The starting design is a 92-residue minibinder that lays its second and third helices against the strands of its target, a proteinase inhibitor I42 chagasin domain-containing protein from Verrucomicrobiota. All structures and binding effects described here are computed, not measured.

Target sequence: MGIGCVTDGEGKGDGGFSMGSGGRSTVDSIRLFTSPTVLNFDNVPGPDGFSAKIYAIDHGSAKPVKIREGALEFALFETEAEEEPLQVWKFDSATLSRHMSSTRIGVAYNFQFRWAADKAPKKKAAIVALYRAPDGRVSRAVPVILALGP

Starting binder sequence: SKREAAEELVRKFLRRANGGAAINGLQFLAAFLIEHFDLSPAEVAEIIMKVLNEFEDDDDDDDDDDIDDLLEQFEFPSDEMQEAFESFLRAA

Predicted complex (target, then binder):
Amino acid sequence: MGIGCVTDGEGKGDGGFSMGSGGRSTVDSIRLFTSPTVLNFDNVPGPDGFSAKIYAIDHGSAKPVKIREGALEFALFETEAEEEPLQVWKFDSATLSRHMSSTRIGVAYNFQFRWAADKAPKKKAAIVALYRAPDGRVSRAVPVILALGP
Amino acid sequence: SKREAAEELVRKFLRRANGGAAINGLQFLAAFLIEHFDLSPAEVAEIIMKVLNEFEDDDDDDDDDDIDDLLEQFEFPSDEMQEAFESFLRAA
Repeated sequence: MGIGCVTDGEGKGDGGFSMGSGGRSTVDSIRLFTSPTVLNFDNVPGPDGFSAKIYAIDHGSAKPVKIREGALEFALFETEAEEEPLQVWKFDSATLSRHMSSTRIGVAYNFQFRWAADKAPKKKAAIVALYRAPDGRVSRAVPVILALGP
Repeated sequence: SKREAAEELVRKFLRRANGGAAINGLQFLAAFLIEHFDLSPAEVAEIIMKVLNEFEDDDDDDDDDDIDDLLEQFEFPSDEMQEAFESFLRAA
């Protein structure tokens, strides 16, 4: 059979109500969680970055799913109102496997981000995460605001 | 303390709900904690992250508790908070 396009189709959508689409899981949305505590990766006083946890939600699945295709993108902004990010990180699905954990509540993706020294936010940090599907759909997590201190 | 109570509520919520619904519900639970437990968004984020990390380790005591049992076991500070939480669960 020609590759692949054996379909996502309804004709075979009966591959189990829940997860016949395990290899075709849909990432309908993502949820972003970060710690307010920053990591110090060098001996410079002050915050160097943050940690993040991503869950990918498929409405047809009881638990967060593995991201088998597409990519995650993270953007660091000085404030929510800025049009240009200070820094961007991108992870395709192959790279994401290195961040994956299987947990009791489903698949989680864990990250530790360090901003470049010349791109450290000064006022606060707004973290935006999005999932970009192969077909071009974008699903954006609720942004997280990290206070950097007074 | 309110922080310890919030942490326990998050832990019990995640233990009782299925994983996908639990993760979706966390944003609503976070809003509930900020409003009713007088916690800052940063404190709530810390609590949630701590509990999520606990579930990544070892959870060999995973009981299938009923959501009704959660409501009976947890002591809410007021009837209004309990009604708000019950409304949150009904909407979830």

Binder I23, L26, I48, M49 and L52 gather around target F33. On one side of this patch, binder N24 hydrogen-bonds to target R31, and the backbone of binder G20 pairs with that of target A62. On the other, binder N53 and E56 meet target K53, while binder F55 and D62 lie against target R104. Every substitution below is in the binder and is made on the running best.

## Design 1: L26->F + A45->I + E56->L

Binder L26 rests on target F33, and binder A45 on target P36. Binder E56 forms a salt bridge with target K53, lies against T103 and hydrogen-bonds to N110.

If the binder takes on these substitutions, its predicted engagement with the target will likely be severely impaired. No reliable pose emerges, so there are no new contacts to read. Crowding from the larger side chains and loss of the salt bridge are both plausible causes.

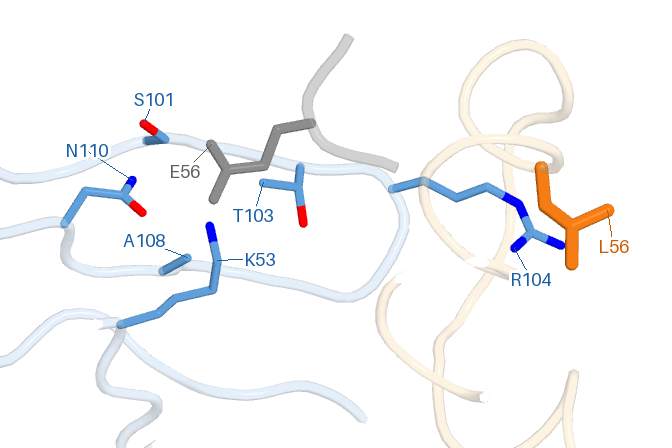
E56->L is overlaid on the earlier pose near target K53, T103 and N110, with the old side chain gray, the new one orange and target residues blue. These views use one predicted model apiece and draw its polar contacts as dashes; the text counts only contacts that most of the models share.

## Design 2: R15->Q + G20->E + N24->Y

Binder R15 and G20 make backbone hydrogen bonds to target R104 and A62, respectively. Binder N24 hydrogen-bonds to target R31.

Binding-wise, this variant is predicted to be essentially unchanged, and the starting design stays. Both backbone bonds survive, as suits contacts that need no particular side chain. Binder E20 adds packing on target I57, but binder Y24 only grazes target R31, and binder D62 loses its salt bridge. Gains and losses may cancel.

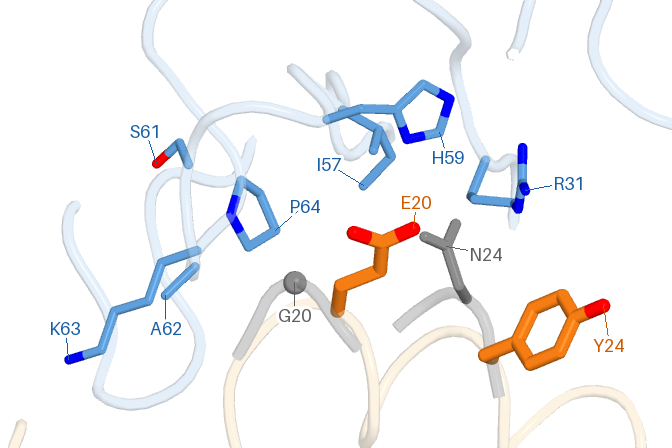
G20->E and N24->Y are shown with target R31, I57 and A62.

## Design 3: N24->D + A42->R + A45->N

Binder N24 hydrogen-bonds to target R31. Binder A42 just brushes target P36, and binder A45 sits against it.

Think of this set as a predicted upgrade to binding; it becomes the running best. Binder D24 turns the hydrogen bond into a salt bridge, binder R42 reaches target P36 and A147, and binder N45 lies loosely by target T34, S35 and V144 to L146. Charge pairing and longer reach may both help, though their shares cannot be separated.

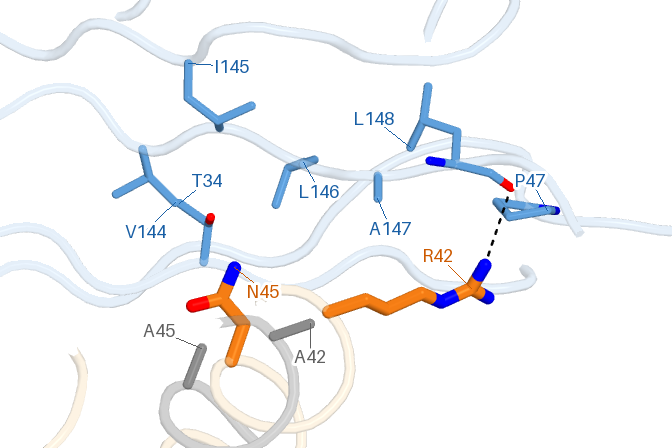
A42->R and A45->N are shown with target T34, P47 and V144 to L148.

## Design 4: I23->V + D58->E

Binder I23 packs against target R31, F33, Y55 and I105. Binder D58, in a loop, has no lasting target contact.

The predicted affinity conferred by this pair exceeds that of the running best, and both substitutions carry forward. Binder V23 keeps those partners except target I105, while binder E58 still makes no stable contact. Binder R15 regains a backbone bond to target R104. A smaller branched side chain may seat more easily, but the contacts do not clearly explain the gain.

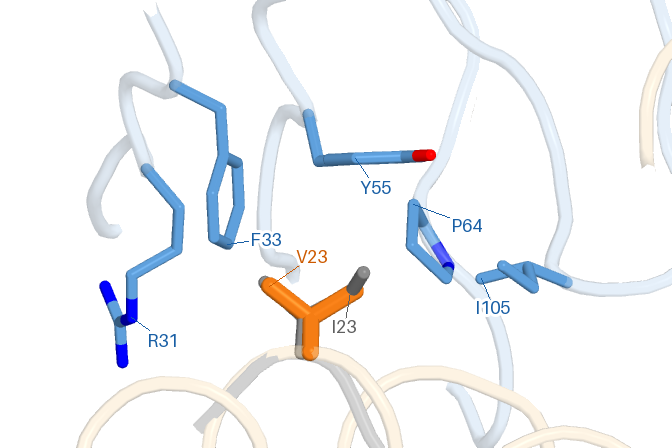
I23->V is shown with target R31, F33, Y55 and I105.

## Design 5: L14->F + F55->R + E56->D

Binder L14 makes a backbone hydrogen bond to target R104, against which binder F55 packs. Binder E56 pairs with target K53, touches T103 and hydrogen-bonds to S101 and N110.

The computed binding outcome, with the running best as the point of comparison, is a large loss. The variant finds no dependable pose. Binder R55 would put a positive charge beside target R104, and the shorter binder D56 may fall short of its partners.

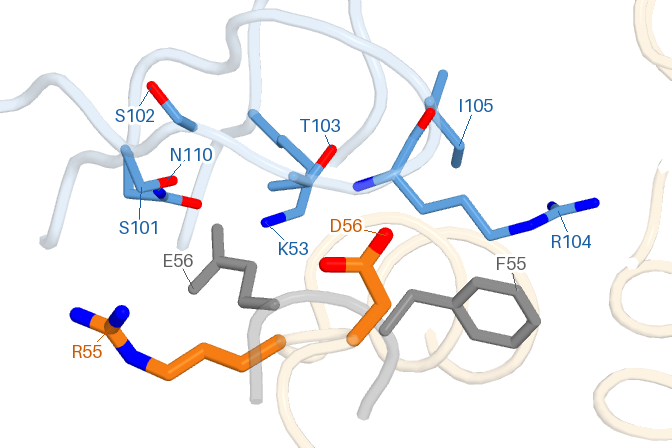
E56->D and F55->R are overlaid on the earlier pose near target K53, R104 and N110.

## Design 6: G20->R + L52->I

Binder G20 meets target A62 through its backbone alone. Binder L52 lies on target F33, K53 and Y55.

With these substitutions, engagement with the target is predicted to be enhanced, making this the running best. Binder R20 keeps the backbone pairing, packs on target I57 and H59, and hydrogen-bonds to the backbone of target H59 and S61. Binder I52 gives up target Y55, while binder N45 gains a bond to the backbone of target I145. Arginine's long stem and hydrogen-donating tip plausibly suit the H59 loop, though the substitution is not tested alone.

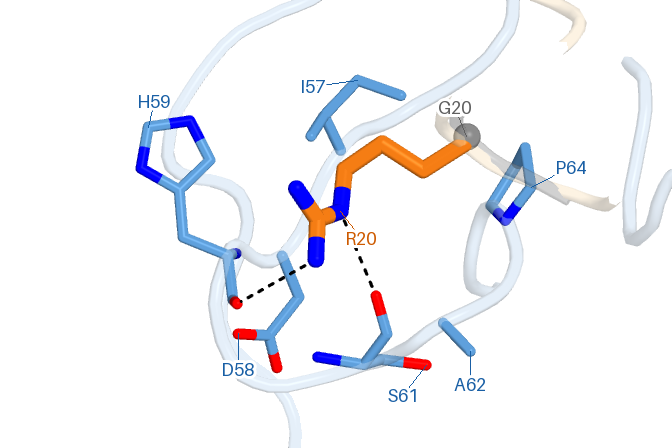
G20->R is shown with target I57, H59, S61 and A62.

## Design 7: R20->Q + E56->L

Binder R20 holds the target loop from I57 to A62. Binder E56 has its salt bridge with target K53, a hydrogen bond to Y55 and packing on T103.

Binding-wise, the variant is predicted to be badly impaired. Binder Q20 leaves target H59 but still makes several contacts along the loop, whereas binder L56 retains only target T103. Leucine cannot replace the glutamate's polar bonds, which is probably part of the cost.

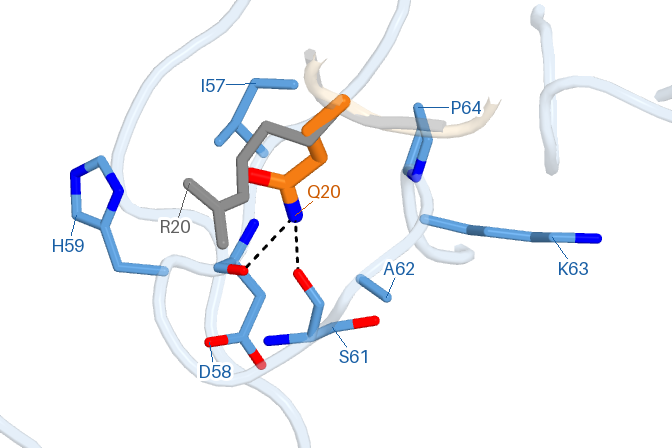
R20->Q is shown with target I57, D58, S61, K63 and P64.

## Design 8: Q27->E + I34->V + E56->K

Binder Q27 hydrogen-bonds to target R31 and packs on R31 and F33. Binder I34 has no regular target partner, and binder E56 engages target K53, Y55 and T103.

Think of this combination as a predicted downgrade to binding. Binder E27 gains a salt bridge to target R31, and binder V34 remains out of contact. Binder K56 only skims target S102 to R104, and binder F55 loses its packing. Reversing the charge beside target K53 likely outweighs the new bridge.

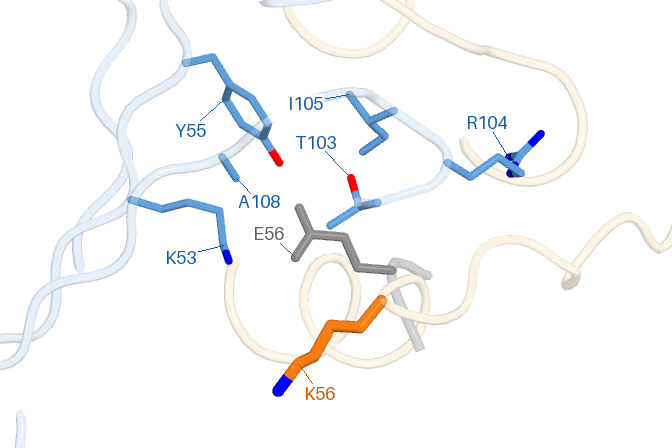
E56->K is shown with target K53, Y55, T103 and R104.

## Design 9: A30->R + P41->E + I48->L

Binder A30 makes no sustained contact, binder P41 grazes target I145, and binder I48 rests on target F33.

The modelled affinity of this variant exceeds that of the running best, so all three substitutions are kept. Binder R30 hydrogen-bonds to the backbone of target I145. Binder E41 lightly touches target K124, I145 and A147, and binder L48 withdraws from target F33. The new bond is a plausible contributor, since arginine can span a gap that alanine cannot.

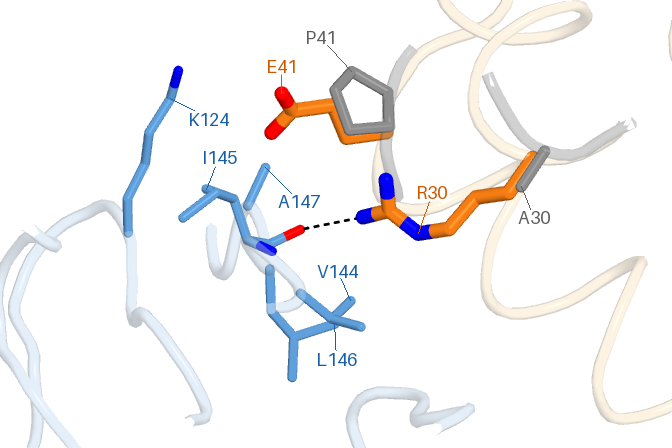
P41->E and A30->R are shown with target K124, I145 and A147.

## Design 10: R20->E + L26->V

Binder R20 packs on target I57 and H59 and bonds to the backbone of S61 and A62. Binder L26 covers target F33.

Against the running best, the predicted binding outcome is a heavy loss. Binder E20 keeps target I57 and A62 and hydrogen-bonds to H59, but drops S61. Binder V26 still touches target F33, while binder Q27 loses its bond to target R31. Glutamate was tolerated in place of glycine in design 2, so the cost may lie in giving up arginine's grip, in valine's thinner packing, or in both.

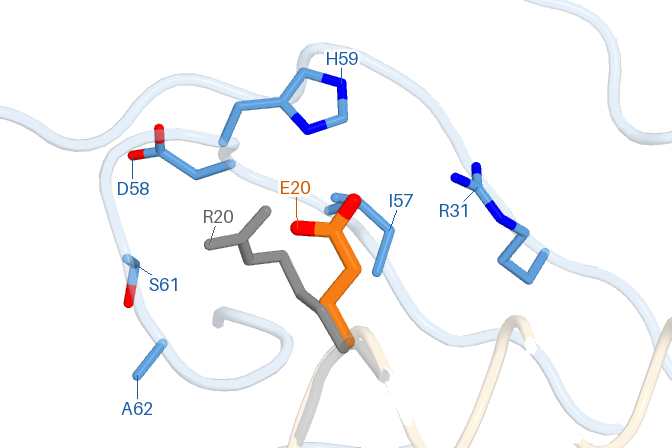
R20->E is shown with target I57, H59, S61 and A62.

## Design 11: R20->T + E56->M

Binder R20 spans target I57, H59, S61 and A62, while binder E56 engages target K53, Y55 and T103.

If the binder takes on this pair, its engagement is expected to be impaired. Binder T20 holds just target I57 and A62, and binder M56 just target T103. The salt bridge that binder E58 makes with target R104 in the running best also disappears. Threonine seems too short to span the loop, and methionine offers the lysine no opposite charge.

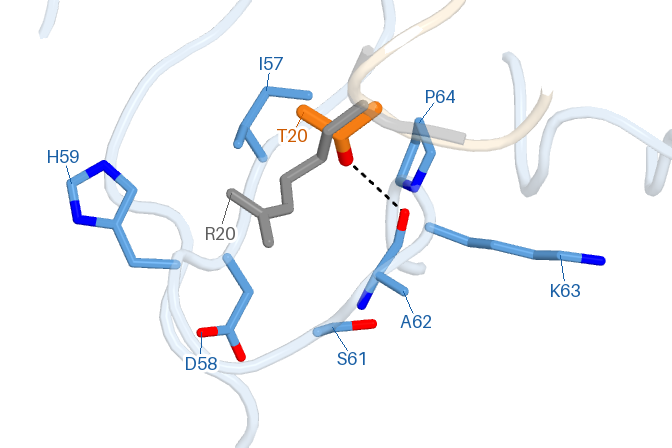
R20->T is shown with target I57, H59, S61 and A62.

## Design 12: N45->S + E56->K

Binder N45 bonds to the backbone of target I145 and lies against L146. Binder E56 bridges to target K53 and contacts Y55 and T103.

In predicted binding, this variant is greatly impaired. Binder S45 merely brushes target T34 to P36, and binder K56 hardly meets target T103. Binder E58 again loses target R104. Serine probably lacks the reach for the strand backbone, adding to the likely repulsion between binder K56 and target K53.

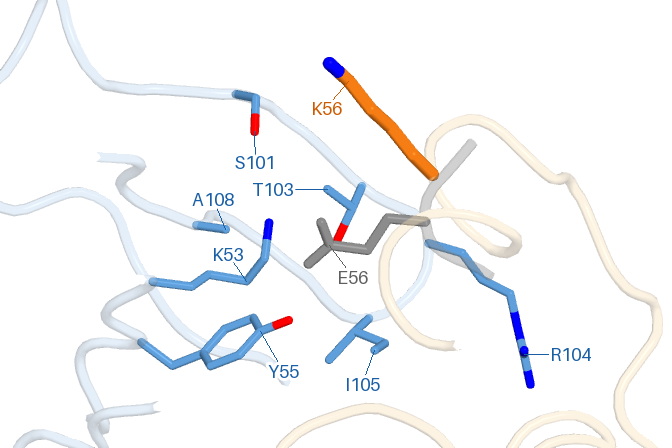
E56->K is shown with target K53, Y55, T103 and R104.

## Design 13: E41->D + R42->K

Binder E41 sits loosely by target K124, I145 and A147. Binder R42 packs on target P47 and hydrogen-bonds to the backbone of L148.

Think of this pair as roughly neutral for predicted binding; the running best stays. Binder D41 skims target I145 and A147, and binder K42 skims target P36 and A147. Both charges are preserved, and the arginine's specific contacts at this edge appear dispensable.

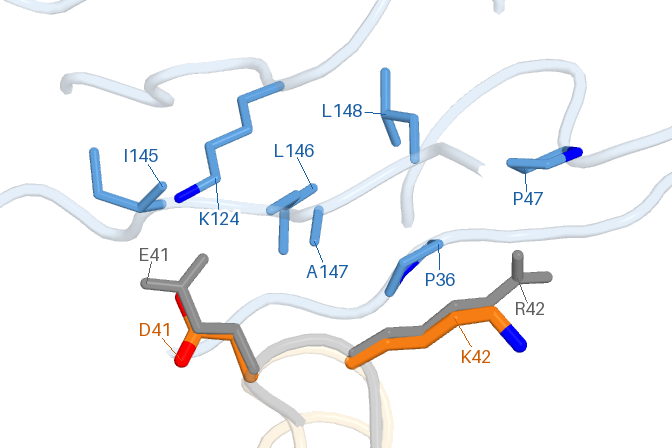
R42->K and E41->D are shown with target P36, P47, I145, A147 and L148.

## Design 14: G19->W + E41->F

Binder G19 lies lightly against target A62 to P64 and I105. Binder E41 grazes target K124, I145 and A147.

The computed affinity conferred by these aromatics trails that of the running best. Binder W19 packs on target K63, and binder F41 on target I145 and A147. However, binder R20, Q27 and R42 lose hydrogen bonds to target S61, R31 and L148, respectively. The added bulk may nudge the helices out of position.

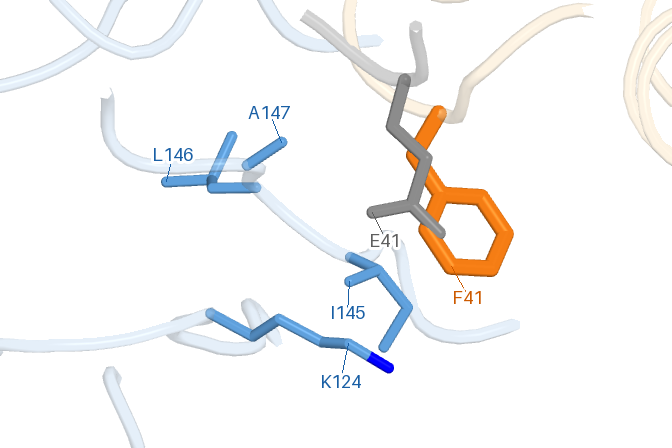
E41->F is shown with target K124, I145, L146 and A147.

## Design 15: E41->K + N53->K + E56->K

Binder E41 lies near target K124. Binder N53 hydrogen-bonds to target K53, with which binder E56 forms its salt bridge.

The predicted outcome relative to the running best is a large loss of binding, and no trustworthy pose results. Each new lysine would face a target lysine, so charge repulsion is a likely cause.

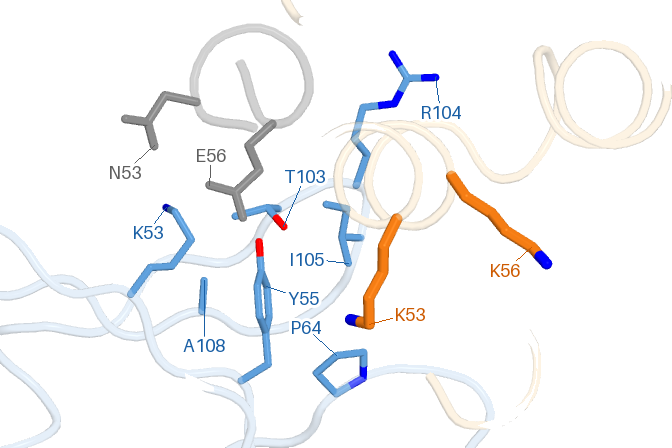
E56->K and N53->K are overlaid on the earlier pose near target K53, Y55 and R104.

## Design 16: E46->V + E58->D + D61->N

Binder E46 brushes target S35 and P36. Binder E58 forms a salt bridge with target R104, which binder D61 only grazes.

With these substitutions, predicted engagement will likely be preserved, and the running best stays. Binder V46 remains marginal, while binder D58, through a backbone bond, and binder N61 both hydrogen-bond to target R104. The acidic loop seems able to meet this arginine in several ways.

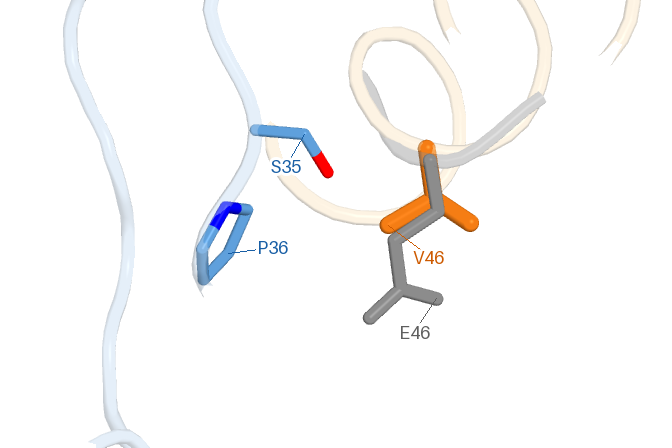
E46->V is shown with target S35 and P36.

## The resulting binder

Design 9 is the best overall, with a confidently modelled interface and predicted binding far better than at the start. It carries G20->R + I23->V + N24->D + A30->R + P41->E + A42->R + A45->N + I48->L + L52->I + D58->E.

Final binder sequence: SKREAAEELVRKFLRRANGRAAVDGLQFLRAFLIEHFDLSEREVNEILMKVINEFEDEDDDDDDDDIDDLLEQFEFPSDEMQEAFESFLRAA

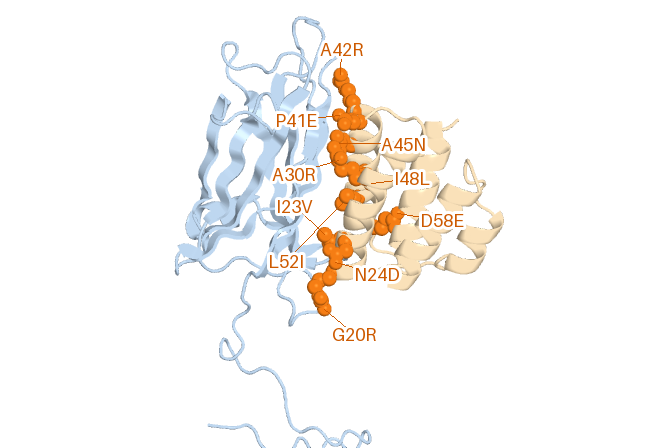
The final complex shows the target in pale blue, the binder in pale orange and the side chains that differ from the start as orange spheres.

## What the predictions favor

The predictions favor a nonpolar center over target F33, supplied by binder V23, L26, M49 and I52, with binder F55 against target R104 and I105. Around it they favor matched polar groups: glutamate at binder 56 and asparagine at 53 for target K53, and aspartate at binder 24 for target R31. Arginine at binder 20 suits the target's H59 loop, while binder R30 and N45 can bond to the backbone of target I145. Binder positions 42, 46, 58 and 61 look more forgiving, as does an acid of either length at 41.

The clearest thing to avoid is replacing binder E56, since every design that does so is predicted to bind worse, even with aspartate. The predictions also disfavor giving up binder R20, placing positive charges opposite target K53 or R104, and adding the two aromatics at binder 19 and 41. Because substitutions always come in groups, these preferences for individual positions remain inferences.